The binder covers a largely helical surface of a DUF1937 family protein from an archaeon, where exposed hydrophobic side chains lie among charged ones. The binder is an antibody Fv, with both chains reaching the target.

Target sequence: MTTYADKLITEDILDRMEKKWPTIAGQSKSKKSKSKIEYLAIPYMHENKFIMEFRAMVSDVISADLMKQGRLIYAPISACHHIAVKYGLPRDWEFWAAMDEEFIKACGKVLVITLKGWKESTGVTAEIKLAKKYGIPIEYIDPEPYIKL

Starting design: VH: QVQLVQSGGEVKKPGASVKVSCKASGYNFIFSAFSWVRQAPGQGLEWMGWINVYNGQTNYEQKFQGRVTMTTDTSTGTAYMELRSLTSDDTAVYYCARGAAKYFGPFGNTGMDVWGQGTTVTVSS VL: DIQLTQSPDSLAVSLGERATINCKSSQSLYDDYFEVIVLAWYQQKPGQPPKLLIYWASTRESGVPDRFSGSGSGTDFTLTISSLQAEDVAVYYCQQNYGGTITFGGGTKVDIK

Co-folded model of the target and the binder:
Amino acid sequence: MTTYADKLITEDILDRMEKKWPTIAGQSKSKKSKSKIEYLAIPYMHENKFIMEFRAMVSDVISADLMKQGRLIYAPISACHHIAVKYGLPRDWEFWAAMDEEFIKACGKVLVITLKGWKESTGVTAEIKLAKKYGIPIEYIDPEPYIKL
Amino acid sequence: QVQLVQSGGEVKKPGASVKVSCKASGYNFIFSAFSWVRQAPGQGLEWMGWINVYNGQTNYEQKFQGRVTMTTDTSTGTAYMELRSLTSDDTAVYYCARGAAKYFGPFGNTGMDVWGQGTTVTVSS
Amino acid sequence: DIQLTQSPDSLAVSLGERATINCKSSQSLYDDYFEVIVLAWYQQKPGQPPKLLIYWASTRESGVPDRFSGSGSGTDFTLTISSLQAEDVAVYYCQQNYGGTITFGGGTKVDIK
Repeated sequence: MTTYADKLITEDILDRMEKKWPTIAGQSKSKKSKSKIEYLAIPYMHENKFIMEFRAMVSDVISADLMKQGRLIYAPISACHHIAVKYGLPRDWEFWAAMDEEFIKACGKVLVITLKGWKESTGVTAEIKLAKKYGIPIEYIDPEPYIKL
Repeated sequence: QVQLVQSGGEVKKPGASVKVSCKASGYNFIFSAFSWVRQAPGQGLEWMGWINVYNGQTNYEQKFQGRVTMTTDTSTGTAYMELRSLTSDDTAVYYCARGAAKYFGPFGNTGMDVWGQGTTVTVSS
Repeated sequence: DIQLTQSPDSLAVSLGERATINCKSSQSLYDDYFEVIVLAWYQQKPGQPPKLLIYWASTRESGVPDRFSGSGSGTDFTLTISSLQAEDVAVYYCQQNYGGTITFGGGTKVDIK
């Protein structure tokens, strides 16, 4: 069953897609802009669900601070955590890997949040390898100022 | 000044329900969790459960599973605890307490730093 | 379920003398992820809600007098009042929050001898 909110979202999305740029033959394809989007990598998956929630919150807080500074942040954990919890989606790297790779290929920098467990994280390890594979610079961010008491 | 102000005392009959409110002020409500703790006359402290305001997650003590519901209303900055199927053993003072991590740690790893004044619930036949 | 056992159940101490309260946990309270001991101490005076004194086993809450100190590690914890004052007559509780499930000790009543 389609709710009013579902219809509104669907129609708005479709309208924006139809009003997107017309294809200009040859011109837009001949110039590629270096992306300024920064991809935020943070450890997420943990057997203790309270630690997963904590990690998602740290992703939100760091993303918000960087956005206030005018940086262009994509944080996959902040974008997808509540969706995965609410609708029962897998949270492992295998399910998300293809989408994460496409975002990394398209971004201009990967930010690695060195939150405890990051070296052991399958996801963060894979994201670092993908950044290196595609020549995407990596910046390491200490989360301690955001979580220190 | 951080404050937790609870609703007034109640007298209930066995089988009824009670819903206690806890109005928070003086801080950003979404960055907190609330524990509910009760104390029967002459007895110690008994933890009932907590609710995380940020994500709505709850954790109830096993003894209260199925009888307790904890909620929050972010528009008013208020936490609620409802206890159903009351018996005389539920006669107690009920406290709400803020389980604030000093920044963004897990709930209550720094203890419960602010407490409400308590709400007396009396269950009599 | 983590059990906390406080001893003694009650304690009478002369003004100005040292009061020592023990709390024993059925398992370690060290959280290796956050690198803290998730044990707290509370004071409760008659007709009042509990008041937080100590968290992380040994960290004094803001506004708590220096005479209150916490110590211990692993499973054995101590609250010490170095020089008992009249206003320290109360019941004292330890509390753990390991793994997100909270329990309290049974309480220790401290009186003036």

Numbering runs sequentially along each chain, and binder residues are labelled heavy or light. All structures and effects come from computation, with none measured by experiment.

At the start, heavy Trp50 and Gln57 lie against target Phe50, while heavy Tyr54 and Phe104 meet target Met57. Light Tyr33 and Glu35 engage target Lys116. Each trial modifies the best design so far, called the template.

## Trial 1: heavy 101, light 100

Relative to the template, heavy A101D/light G100D is predicted to weaken the association. Heavy Ala101 only grazes target Leu149, and light Gly100 has no stable contact. The variant has no reliable pose, so the cost of either new charge is unclear.

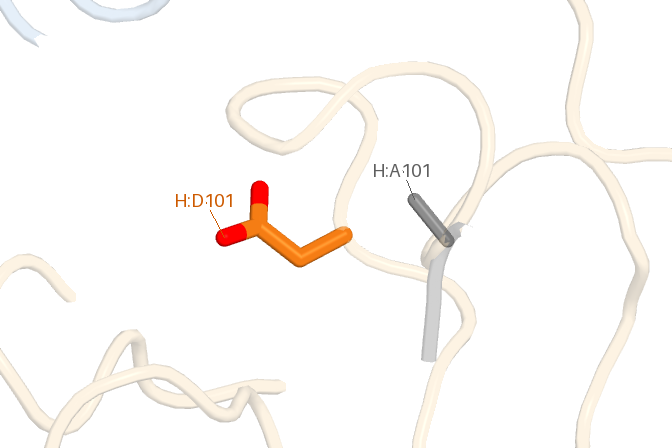
Heavy A101D is overlaid on the earlier pose, old side chain gray and new orange, with no target residue (blue in other close-ups) near enough to draw. The close-ups each come from a single predicted structure, whose polar contacts are dashed; the text follows the consensus of the predictions, so the two can differ.

## Trial 2: heavy 55 and 101

Heavy N55L/A101Y appears to compromise predicted binding. Heavy Asn55 hydrogen-bonds to target Glu53, which leucine cannot do, and tyrosine adds bulk where alanine brushes target Leu149. Either could explain why the model finds no convincing pose.

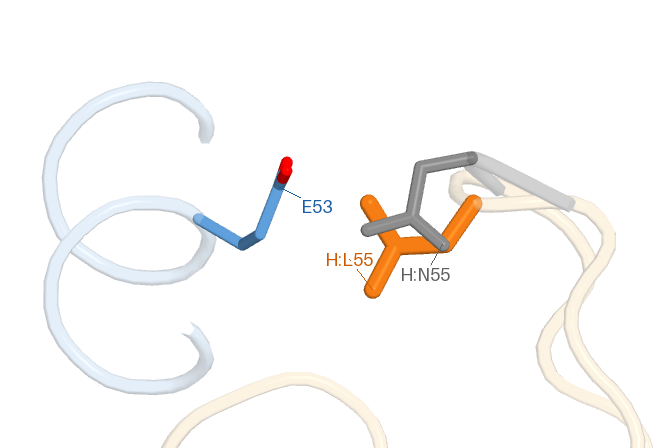
Heavy N55L is shown with target Glu53.

## Trial 3: heavy 55 and 104, light 100

In the model, heavy N55V/heavy F104V/light G100F leaves the binder about as sticky as before. Heavy Val55 gives up the hydrogen bond to target Glu53. Heavy Val104 keeps target Met57, adds Ile147 and Leu149, and forms a backbone hydrogen bond with Ile147. Light Phe100 gains contact with target Phe50. Gains and losses may cancel, and the template stays.

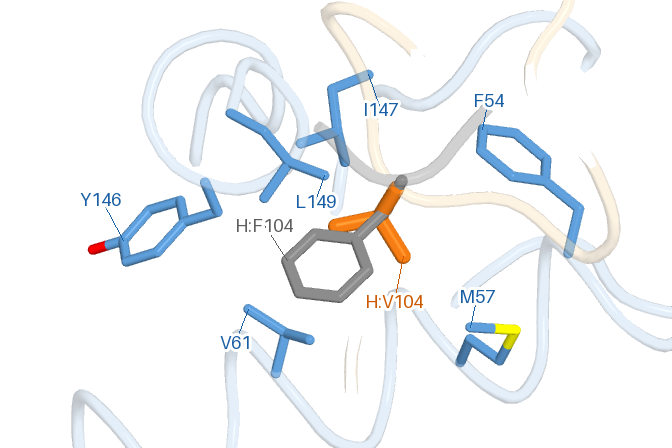
Heavy F104V is shown among target Phe54, Met57, Ile147 and Leu149.

## Trial 4: heavy 104, light 61

Heavy F104L/light E61A strengthens the computed association and becomes the template. Heavy Leu104 only skims target Met57, which phenylalanine packs against, and light position 61 has no lasting contact before or after. The contacts do not explain this gain.

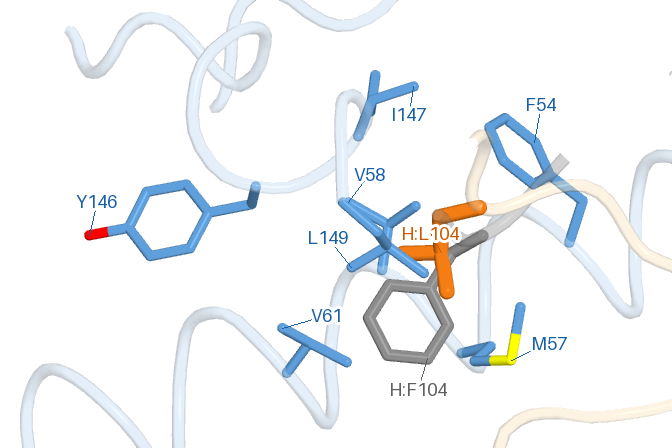
Heavy F104L is shown among target Phe54, Met57, Val58 and Val61.

## Trial 5: heavy 55 and 101

Heavy N55R/A101W looks detrimental to predicted binding. Arginine could in principle replace asparagine's hydrogen bond to target Glu53 with a salt bridge, but no dependable pose emerges. Every larger residue tried at heavy 101 accompanies this result, suggesting limited room, though none is tested alone.

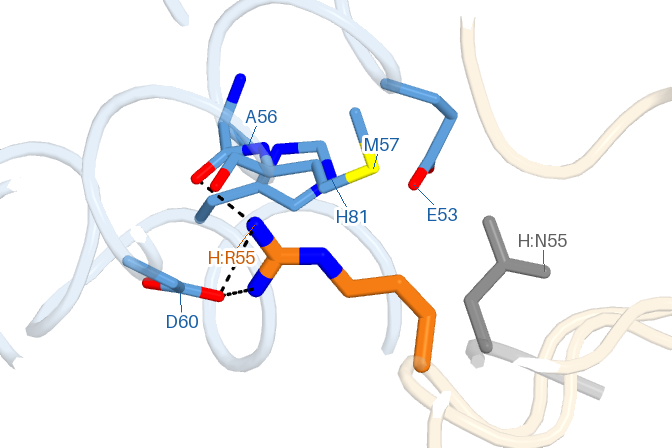
Heavy N55R is shown near target Glu53, Met57 and Asp60.

## Trial 6: heavy 55 and 104

Heavy N55S/L104P renders the modelled binder far less sticky, with no trustworthy pose. Serine may be too short to reach target Glu53 as asparagine does. Proline, replacing the leucine beside target Met57, restricts the backbone and could distort the CDR-H3 loop.

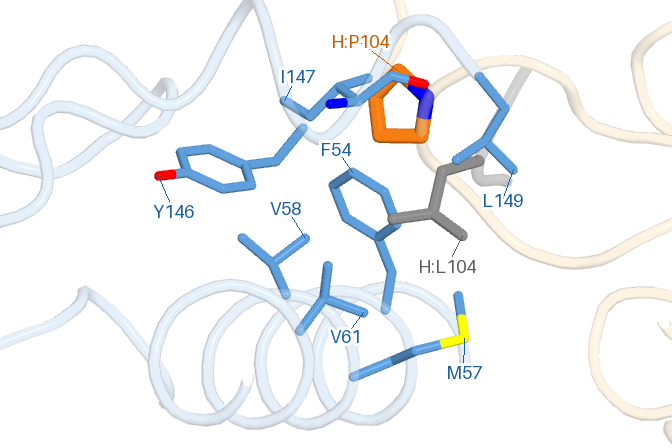
Heavy L104P is overlaid on the earlier pose near target Met57, Val58 and Ile147.

## Trial 7: heavy 54 and 107

Compared with the template, heavy Y54E/F107Q is expected to weaken the association. Heavy Tyr54 rests on target Met57 and Asp60 and hydrogen-bonds to the latter, while heavy Phe107 has no consistent contact. The variant's pose is uncertain, plausibly because glutamate removes the ring and brings a negative charge toward Asp60.

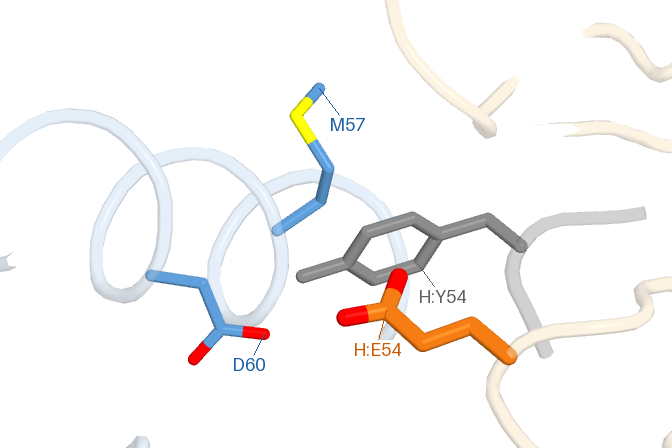
Heavy Y54E is shown with target Met57 and Asp60.

## Trial 8: heavy 103, light 33

Heavy Y103I/light Y33L appears to compromise predicted binding severely, leaving no credible pose. Heavy Tyr103 lies against target Ile147. Light Tyr33 packs against target Ile51, Phe54 and Lys116 and hydrogen-bonds to Arg55 and the Lys116 backbone. Leucine lacks the ring and hydroxyl that support this network, although the heavy mutation may contribute too.

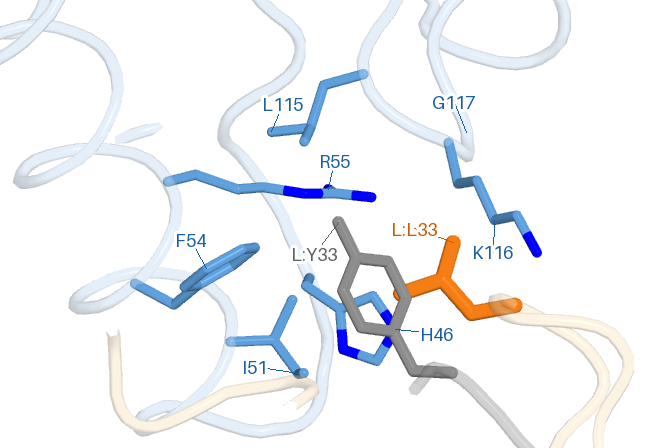
Light Y33L is shown among target Ile51, Phe54, Arg55 and Lys116.

## Trial 9: heavy 31 and 104

Heavy F31L/L104I makes the modelled binder no more or less sticky, so the template stays. Heavy Leu31 loosens phenylalanine's contact with target Val61. Heavy Ile104 improves on leucine's glancing contact, packing against target Met57, Ile147 and Leu149 with a backbone hydrogen bond to Ile147. Heavy Tyr103 also gains target Glu144 and Lys148. Extra contacts need not yield a better prediction.

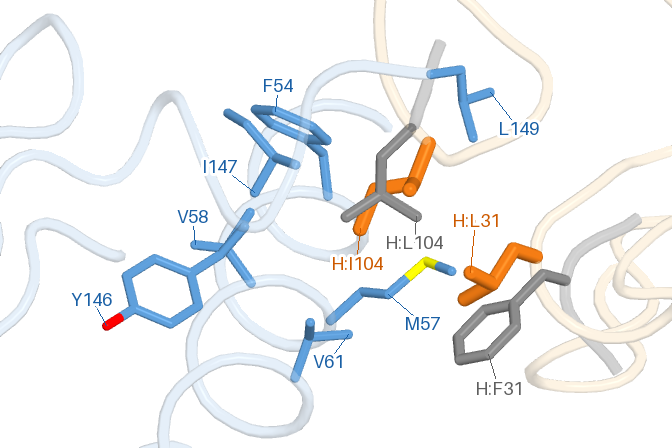
Heavy L104I/F31L is shown near target Met57, Val61, Ile147 and Leu149.

## Trial 10: heavy 34 and 104, light 37

Heavy F34I/heavy L104F/light I37N weakens the computed association, and the pose becomes unreliable. Phenylalanine at heavy 104, beside target Met57, is compatible with a pose in the starting design. That casts suspicion on heavy Phe34 and light Ile37, which have no steady target contact but may support the loops.

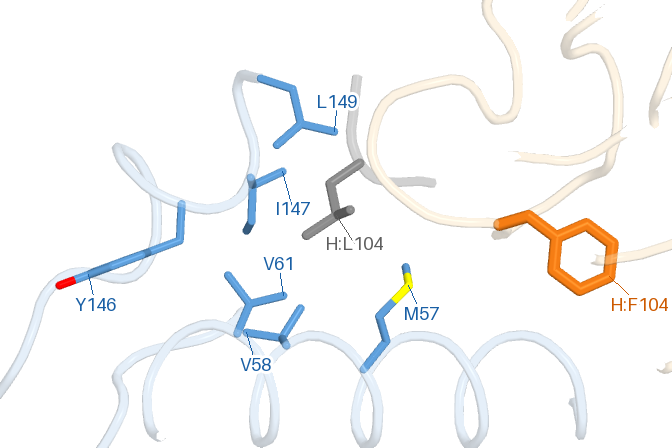
Heavy L104F is overlaid on the earlier pose near target Met57, Val58 and Val61.

## Trial 11: light 31 and 38

Light D31F/V38M appears to boost predicted binding and is carried forward. Light Asp31 makes no stable contact, whereas phenylalanine settles against target Ile51, a natural hydrophobic partner. Light position 38 stays out of contact. The pose also shifts: heavy Leu104 gains target Val58, heavy Pro106 gains target Glu53, and heavy Gln57 loses its packing on target Phe50. The benefit may therefore be spread across the interface.

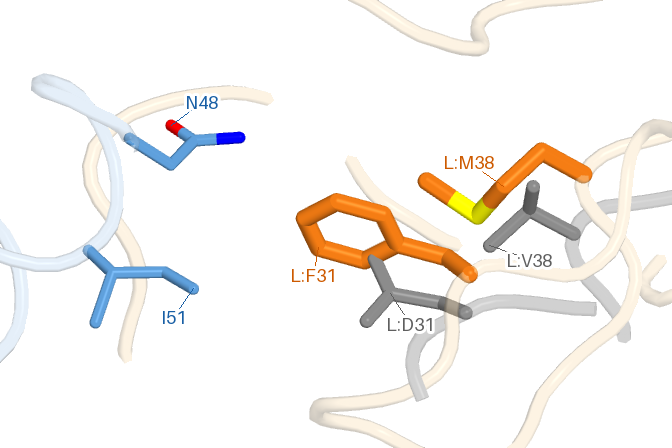
Light D31F/V38M is shown with target Asn48 and Ile51.

## Trial 12: heavy 57, light 99

Heavy Q57L/light G99D renders the modelled binder stickier and becomes the template. Heavy Gln57 only brushes target Lys49, Phe50 and Glu53, while leucine packs against the latter two. Light position 99 grazes target Phe50 either way. Leucine's fit against the exposed ring is the more visible explanation, though it is not isolated.

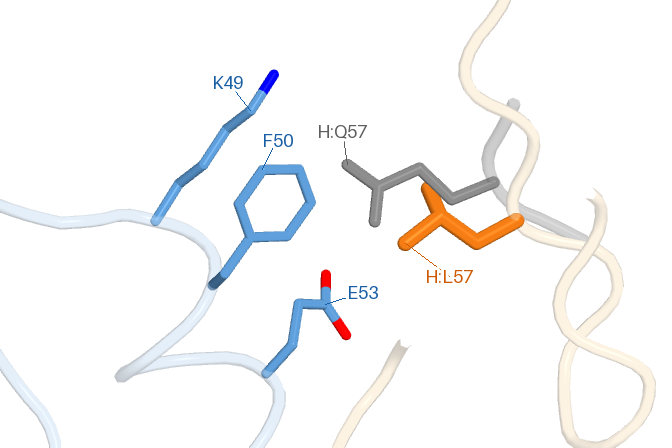
Heavy Q57L is shown with target Lys49, Phe50 and Glu53.

## Trial 13: heavy 57, light 34

Relative to the template, heavy L57Y/light F34M is predicted to weaken the association greatly. Heavy Tyr57 loses leucine's hold on target Phe50 and Glu53, and light Met34 loses phenylalanine's hold on target Ile51 and Phe54. The pose moves, and heavy Leu104 and Pro106 shed contacts too. Shape seems to matter here as well as hydrophobicity.

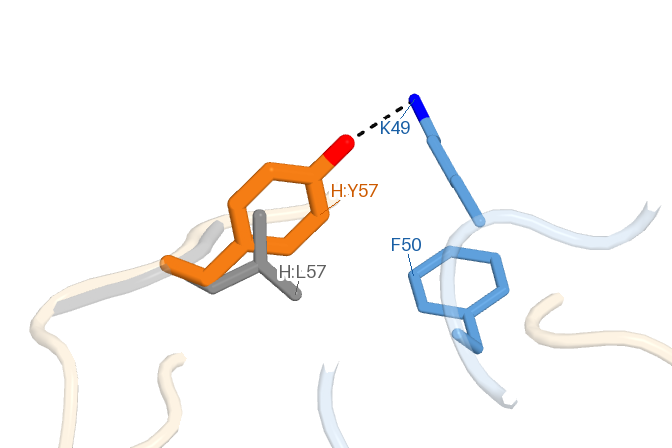
Heavy L57Y is shown near target Lys49 and Phe50, with the old binder overlaid on the new pose.

## Trial 14: heavy 103, light 33

Heavy Y103I/light Y33M looks harmful to predicted binding. Heavy position 103 touches the target only faintly with either residue. Light Met33 still meets target Ile51 and Lys116 but loses tyrosine's hydrogen bonds and its packing on target Phe54. Heavy Lys102 and Pro106 also lose contacts. This points toward light Tyr33, although both its replacements come paired with heavy Y103I.

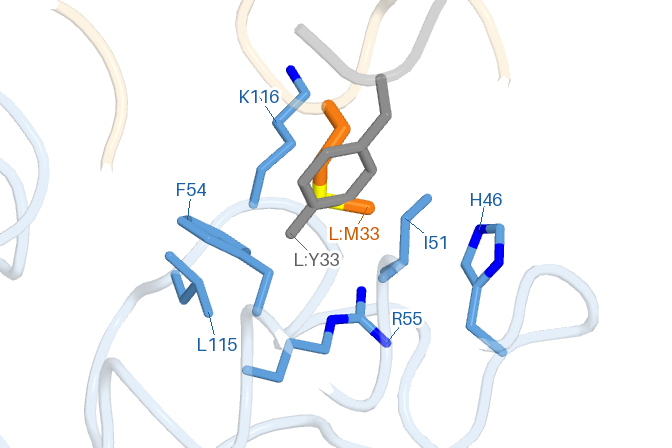
Light Y33M is shown among target Ile51, Phe54, Arg55 and Lys116.

## Trial 15: heavy 30 and 55, light 100

Heavy I30M/heavy N55Q/light G100Y makes the modelled binder stickier and is kept. Heavy Asn55 by now hardly reaches target Glu53, and the longer glutamine restores the hydrogen bond. Light Tyr100 packs against target Phe50, which glycine merely grazes. Heavy position 30 remains out of contact. These gains may outweigh the packing lost between heavy Pro106 and target Met57, and between heavy Phe107 and target Phe50.

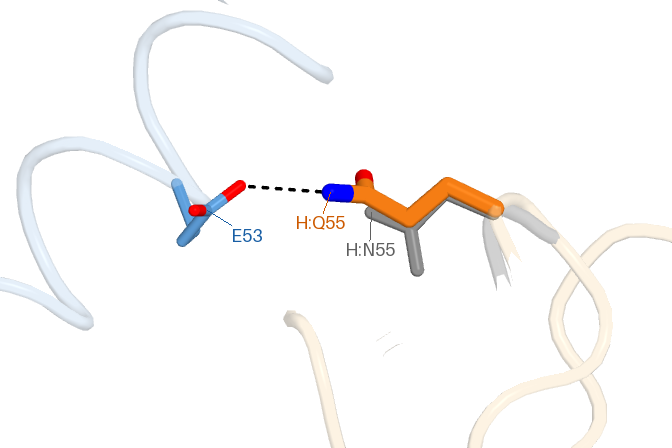
Heavy N55Q is shown with target Glu53.

## What this target wants

The best design carries heavy I30M/N55Q/Q57L/F104L and light D31F/V38M/E61A/G99D/G100Y. Its predicted binding is far better than the start's, and its interface is modelled with confidence.

Final design: VH: QVQLVQSGGEVKKPGASVKVSCKASGYNFMFSAFSWVRQAPGQGLEWMGWINVYQGLTNYEQKFQGRVTMTTDTSTGTAYMELRSLTSDDTAVYYCARGAAKYLGPFGNTGMDVWGQGTTVTVSS VL: DIQLTQSPDSLAVSLGERATINCKSSQSLYFDYFEVIMLAWYQQKPGQPPKLLIYWASTRASGVPDRFSGSGSGTDFTLTISSLQAEDVAVYYCQQNYDYTITFGGGTKVDIK

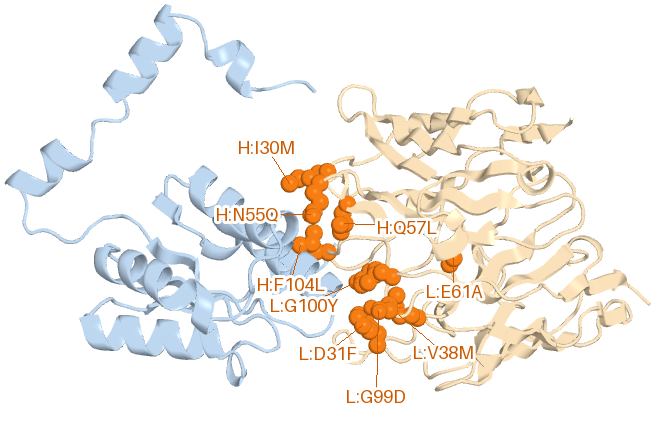
The final complex shows the target in pale blue, the binder in pale orange and the changed side chains as orange spheres.

The predictions favor broad coverage of the hydrophobic surface. Target Phe50 is surrounded by heavy Trp50, Leu57, Asn59 and Pro106 and light Tyr100. Target Ile51 takes aromatic rings at light 31, 33 and 34. A branched aliphatic residue suits heavy 104, where leucine ends up against target Phe54, Met57, Val58 and Val61, with its backbone bonded to Ile147.

Around that core, the models favor polar partners with the right reach. Heavy Tyr54 meets target Asp60, heavy Gln55 meets target Glu53, and light Asp99 meets target Asn48. Light Tyr33 bonds to target Arg55 and Lys116, and light Glu35 forms a salt bridge with that lysine.

The predictions discourage enlarging heavy Ala101, placing proline at heavy 104, acid at heavy 54 or tyrosine at heavy 57, and removing the rings at light 33 and 34. Each of these warnings is an inference from mutations made in combination.